The target was a GYD domain-containing protein from Verrucomicrobiota. Its site consisted mainly of a helix face rich in leucine and alanine, bordered by a β-strand and part of another helix. The binder was a nanobody, numbered here sequentially along its chain, without an antibody numbering scheme. All structures and effects below were computed, and none was confirmed by experiment.

Target sequence: MKRCITLLKFTEKGSAHIKESTSRAHAFDALAEKSGVKVEGQFWTIGHYDGALVLAADSEAKILHLLASLAALGNVRTETLQAFTDKEFVLRPPLGLDR

Starting nanobody: QVQLVETGGGLVQAGGSLRLSCAASGNISNIVLTGWYRQAPGKQRELVAAIFFDGKTKYADSVQGRFTISRDNAKNAVYLQMNSLTPEDTAVYFCNALKIINPRTYTFEQYWGQGTQVTVSS

Folding the sequences together gives this model.
Amino acid sequence: MKRCITLLKFTEKGSAHIKESTSRAHAFDALAEKSGVKVEGQFWTIGHYDGALVLAADSEAKILHLLASLAALGNVRTETLQAFTDKEFVLRPPLGLDR
Amino acid sequence: QVQLVETGGGLVQAGGSLRLSCAASGNISNIVLTGWYRQAPGKQRELVAAIFFDGKTKYADSVQGRFTISRDNAKNAVYLQMNSLTPEDTAVYFCNALKIINPRTYTFEQYWGQGTQVTVSS
């Protein structure tokens, strides 16, 4: 199981059509389902970011396809963190595995 | 960065075909999605077709079965074959590329071409 937290910032386009944000969130849920990605959380936020997603799938490729599709719509910029539950954290590859 | 140049637009009669080409140059490593968008006068820009890094494709419902996206990695080019064109396909067509600039955080950057006009007469 691969899990991530994706932080969102509205672009100028996304901000200009802010009242469509909830319908865009519903469309995202449908896209995620078609992509085989579970949406474990979906939030609008106040502060440096405008939203957050918690996503899980059985492969990184599924998450990448979904996030690329979201970014391509042009309403948000994404910044994604690889995430682990407590059980997953114990079993995760060692920190610095990116070497 | 990435520069995208579209070619192949023009005037065609309804029922006809056109092939659009998008050539990418510059720092083109790590492009994960390339596609075509279109914008008709007074309308919002919409996705037409896209091709992912692994070859999977995606199409708007309105063009499914009529348009085909393909990629030539040797030429760093993406093509849109447009068949059975109708006047509703009249628009400026834009090439778009999405590059992953940080694979640890899945951070993306978009690049756009200048657009090419496609006009379908009845």

In the starting model, the nanobody's CDR2 gathered around target H65: F52, F53 and K56 lay against it and D54 made a hydrogen bond to it. CDR3 covered target L64, L67, A68 and A71, and its backbone reached the strand at target T78 and T80. L33 in CDR1 rested on target A68. Each variant was built on the running best and compared with it.

The first variant combined V32I and L33H in CDR1 with R104S in CDR3, and predicted binding was reduced. V32 had only grazed target A68, L33 had packed against it, and R104 had formed a salt bridge with target D98. The variant could not be placed on the target with confidence, so its new contacts were unknown. Putting a polar histidine against an alanine could have been costly, as could removing the charge pair, but the three mutations could not be separated. The starting design remained the running best.

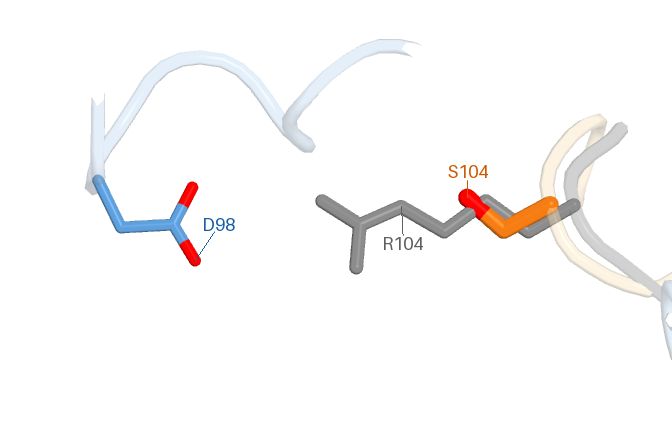
R104S beside target D98, with the old side chain in gray, the new one in orange and the target's residue in blue. In every panel, a dashed line is a polar contact in that particular model; the text follows the consensus of the predictions, so the two can differ.

F52Q, in CDR2, was predicted to be damaging and was not kept. The phenylalanine had leaned on target H65, and no reliable arrangement of the complex emerged with glutamine. Glutamine can hydrogen bond to a histidine, but it is flexible and polar, and it probably made a poor substitute for a broad, rigid ring.

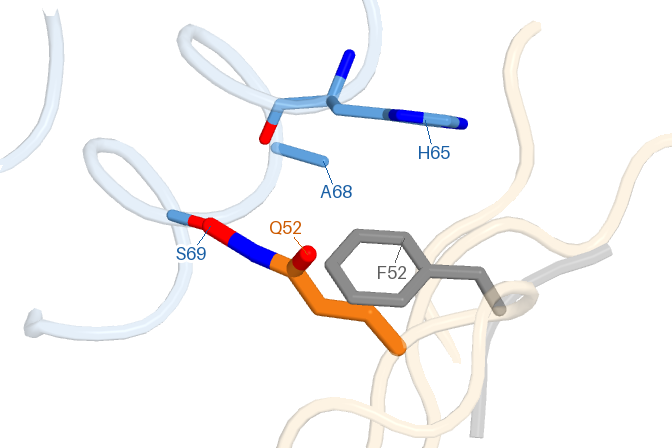
F52Q with target H65, A68 and S69.

At the neighboring position, F53L reduced predicted binding and was dropped. F53 had covered target L64 and H65, whereas the leucine variant had no dependable placement. Since leucine is also hydrophobic, the result suggested that this spot called for something more, perhaps the size or flatness of an aromatic side chain.

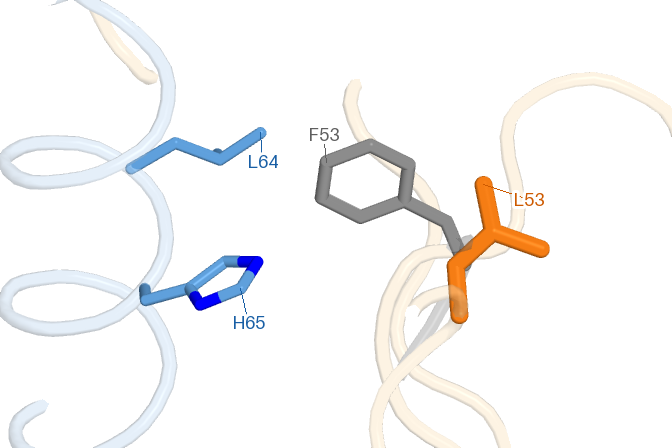
F53L with target L64 and H65.

F52G was predicted to be damaging, and the starting design stayed in place. Glycine removed the whole side chain that had met target H65, and the model of the complex was too uncertain to read. The lost packing was a plausible cause, although glycine could also have loosened CDR2 itself.

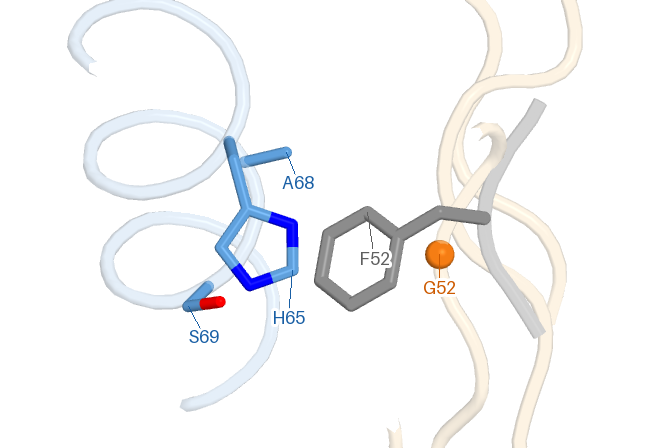
F52G with target H65, A68 and S69.

With F53W, predicted binding was improved, and this variant became the running best. The tryptophan lay against target L64 and H65, just as the phenylalanine had, while the nanobody's Y106 lost its contact with target I63. The gain therefore did not come with new partners. More likely the larger indole ring covered the same leucine and histidine more fully, which would also fit the poorer result with leucine at this position.

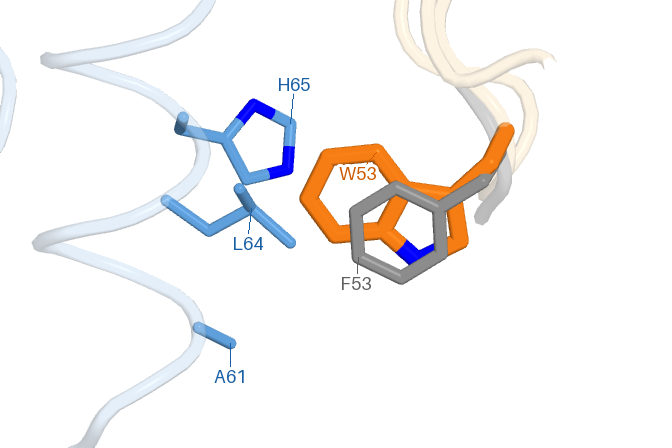
F53W with target A61, L64 and H65.

F108L, in CDR3, was predicted to be damaging and was set aside. F108 had stretched across target L64, L67, A68 and A71, but leucine retained only L67. The backbone hydrogen bond from the nanobody's Y106 to target T78 also disappeared. Elsewhere, L33 and F52 gained packing on target A68 and W53 reached target A61, yet these did not make up the difference. Alanines leave shallow spaces on a helix surface, and a wide ring seemed better able to fill them than a shorter, branched side chain.

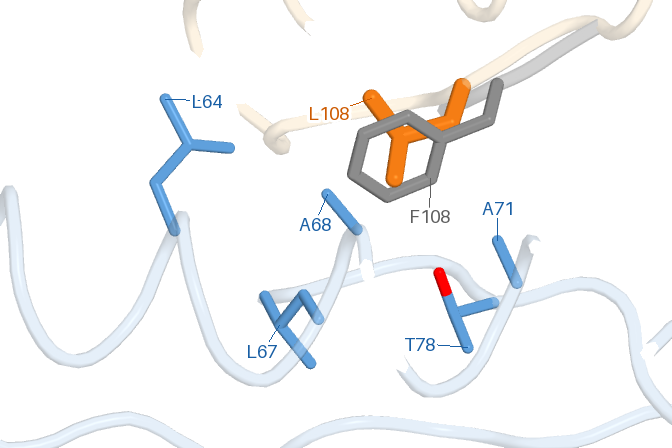
F108L with target L64, L67, A68, A71 and T78.

L33P, in CDR1, sharply reduced predicted binding and was discarded. In the running best, L33 made only glancing contact with target A68 and A72, and the proline variant yielded no trustworthy complex. So little lost contact hardly explained so large a drop. Proline restricts the backbone and lacks an amide hydrogen, so it may have disturbed the nanobody's own structure where CDR1 joins the framework.

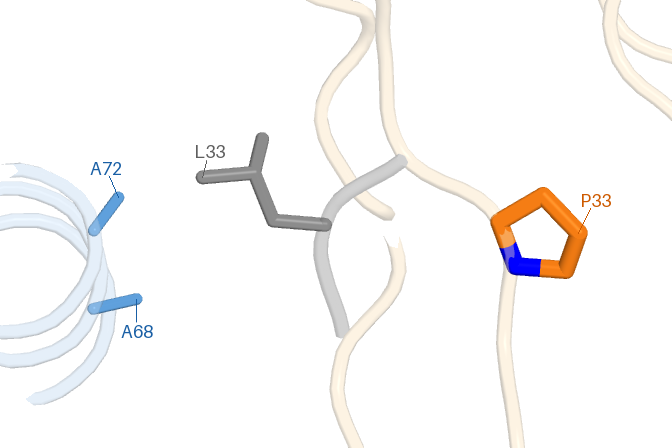
L33P with target A68 and A72, the variant laid onto the earlier design's pose.

The next variant changed CDR3 with L98D, T107S and F108Y, a combination predicted to be severely damaging. The nanobody's L98 had sat on target A68 and A71, T107 had brushed target T78 and E79, and F108 had spanned the nonpolar helix face. Where the variant would sit was unresolved. Burying an aspartate against alanines is usually expensive because they offer no partner for its charge, and the tyrosine hydroxyl might have faced a milder form of that problem. No single mutation could be blamed, and the F53W design remained the running best.

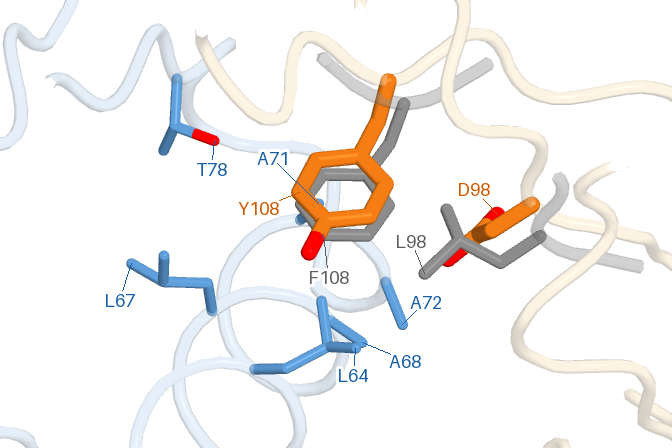
F108Y and L98D with target L64, L67, A68, A71, A72 and T78.

Q110L, near the end of CDR3, was predicted to be advantageous and joined F53W in the running best. The glutamine had hydrogen bonded to the backbone of target A71 and A72. Leucine gave up those bonds and packed against A72, and the nanobody's L33 regained its contact with target A68. Hydrogen bonds at the rim of an interface compete with water and often contribute little, so extending the hydrophobic cover over the alanines may have been the better trade.

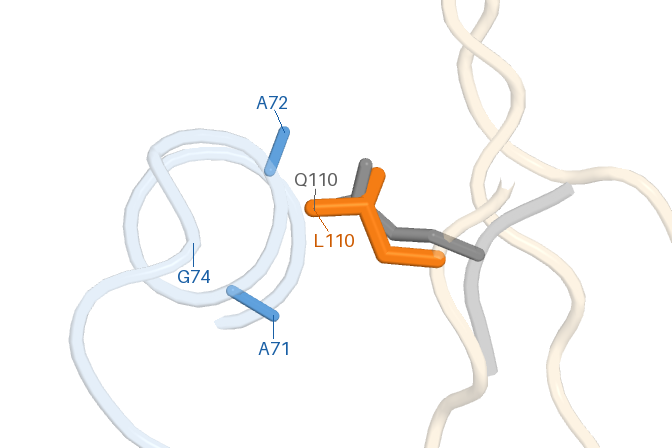
Q110L with target A71, A72 and G74.

F108L was then tried on this new background, where it reduced predicted binding and was not retained. This time the leucine held on to target L67 and A71 but lost L64 and A68. W53 gained contact with target A61 and the nanobody's I100 with target L64, while the hydrogen bond from Y106 to target T78 was again lost. Seeing that same loss in both backgrounds suggested that F108 did more than cover the helix, and might also have helped hold CDR3 against the strand.

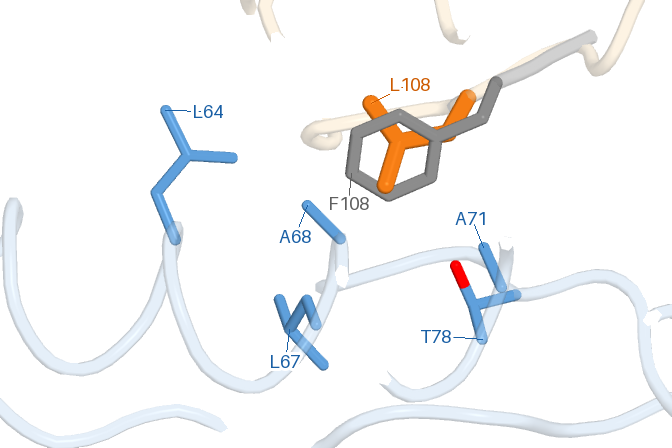
F108L, in the design carrying Q110L, with target L64, L67, A68, A71 and T78.

K56L and K58D in CDR2, together with Y106L in CDR3, improved predicted binding, and all three were carried into the running best. L56 packed on target H65 as the lysine had. K58 had been only loosely in contact with target L31 and S69, whereas D58 formed a salt bridge with target K34. L106 gave up the tyrosine's packing on target I63, L64 and L67, but kept the contact with T80 and the backbone hydrogen bond to T78.

Replacing a positive charge with a negative one near a target lysine made chemical sense, and the tyrosine ring was evidently dispensable in this combination. Because the mutations arrived together, though, the gain could not be assigned to any one of them.

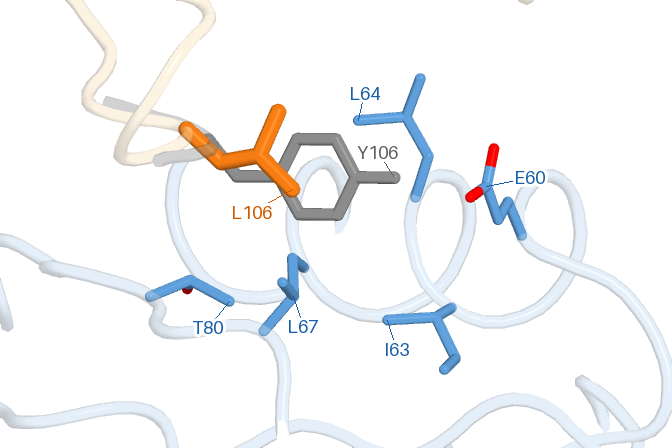
Y106L with target E60, I63, L64, L67 and T80.

L56S was predicted to be tolerated, with no clear gain, so the running best kept its leucine. The serine scarcely reached target H65, on which leucine had packed. Meanwhile, hydrogen bonds appeared from the nanobody's Q44 to target E20 and from its N96 to the backbone of target A72. Either these offset the loss, or packing from position 56 mattered little to begin with.

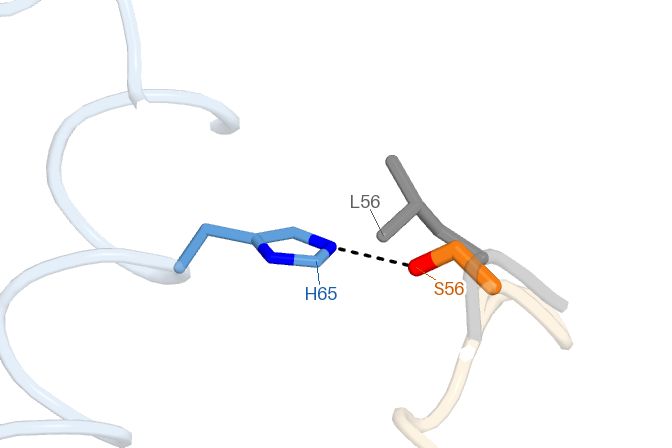
L56S with target H65.

F52V brought a large reduction in predicted binding and was not adopted. Valine still touched target H65, and there were even added contacts at target A72: the nanobody's L33 packed on it, and Y37 and N96 hydrogen bonded to its backbone. The contacts thus did not explain the drop. Taken with the glutamine and glycine variants, it suggested that the phenylalanine ring supplied a fit, against the histidine or within CDR2, that these smaller side chains could not reproduce.

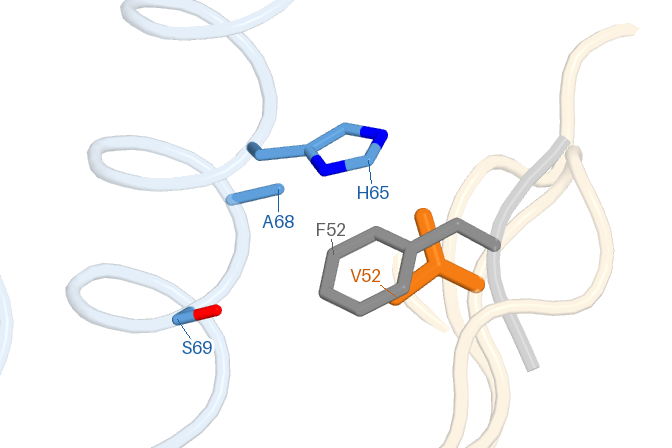
F52V with target H65, A68 and S69.

After D58E, predicted binding was essentially unchanged, and aspartate stayed in the running best. The longer glutamate kept the negative charge but only skimmed target K34, without the salt bridge. That particular bridge therefore seemed inessential. Simply having an acid near K34 might have been enough, although no neutral residue was tested here.

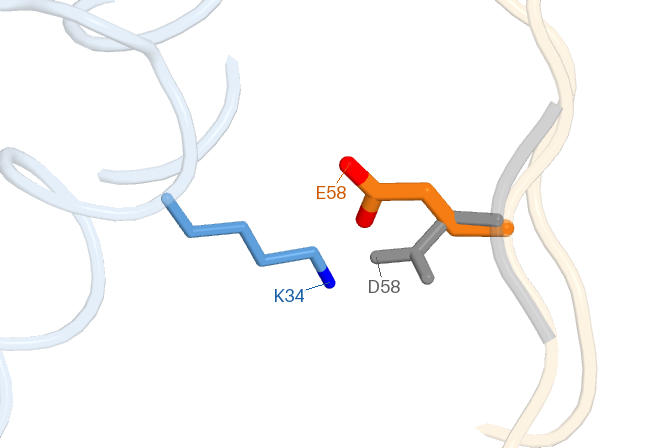
D58E with target K34.

A variant with V32E in CDR1, D54L in CDR2 and R104K in CDR3 was predicted to be strongly damaging and was left behind. V32 had been in marginal contact with target A68, as had R104 with target T80, while D54 had hydrogen bonded to target H65. The variant's position on the target was too uncertain to give new contacts. Leucine could not have kept the hydrogen bond, and glutamate brought a charge close to the nonpolar helix face. Either might have contributed, and even the conservative lysine swap could not be cleared.

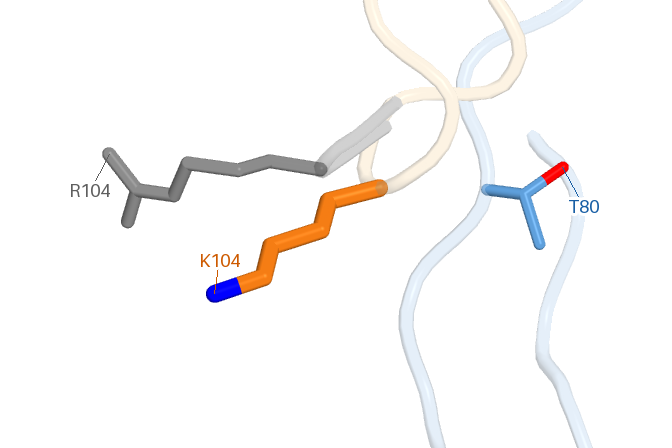
R104K with target T80, the variant laid onto the earlier design's pose.

T105R, in CDR3, was predicted to be tolerated but offered no advantage, and it was not carried forward. The arginine kept the threonine's main-chain hydrogen bond with target T80, and added packing and a salt bridge with target E79. Next door, L106 gained contact with target L64 but lost its hydrogen bond to target T78. These changes may have cancelled, or the new salt bridge may have been too exposed to count for much.

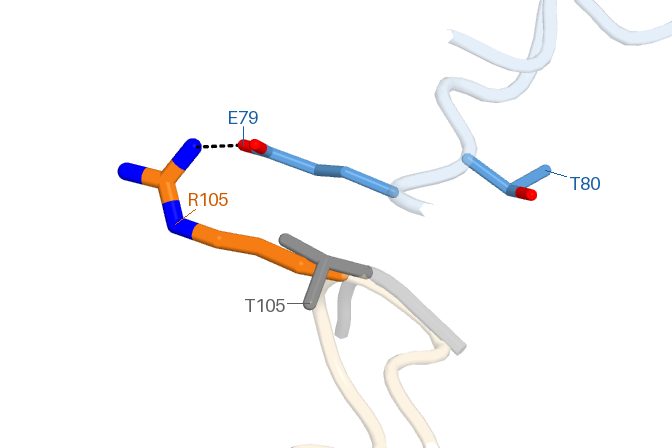
T105R with target E79 and T80.

The best design overall carried F53W, K56L, K58D, Y106L and Q110L. Its predicted binding was greatly improved over the start, although confidence in the modelled interface was only moderate.

Final nanobody: QVQLVETGGGLVQAGGSLRLSCAASGNISNIVLTGWYRQAPGKQRELVAAIFWDGLTDYADSVQGRFTISRDNAKNAVYLQMNSLTPEDTAVYFCNALKIINPRTLTFELYWGQGTQVTVSS

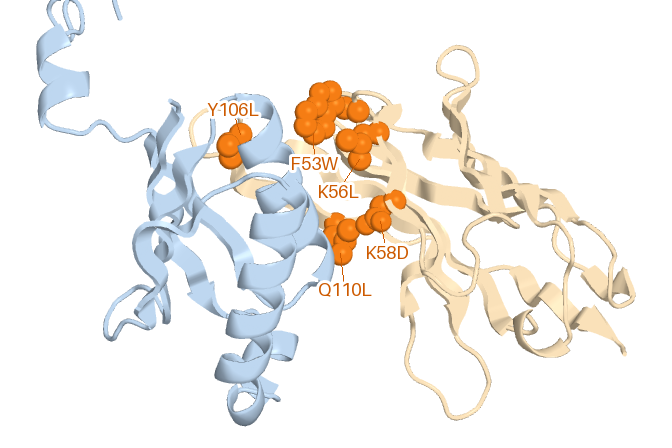
The whole final complex, with the target in pale blue, the nanobody in pale orange and the side chains that differ from the start as orange spheres.

For this target, the predictions favored broad aromatic side chains against the helix: phenylalanine at binder position 52 on target H65, tryptophan at 53 across A61, L64 and H65, and phenylalanine at 108 across L64, L67, A68 and A71. Leucine at binder position 110 was preferred to glutamine beside target A72. The best design also kept L33 and L98 on the target's alanines and D54 bonded to H65, though these were only replaced by proline or alongside other mutations.

The edges were more permissive. Binder positions 105 and 106 met the target's strand through backbone hydrogen bonds and accepted different side chains, position 56 took leucine or serine, and position 58 took either acid near target K34. The predictions argued against shrinking the rings at 52, 53 or 108, against proline at 33 and, less certainly, against placing charged or polar groups on the alanine-rich face. They gave no clear reward for an extra salt bridge to target E79.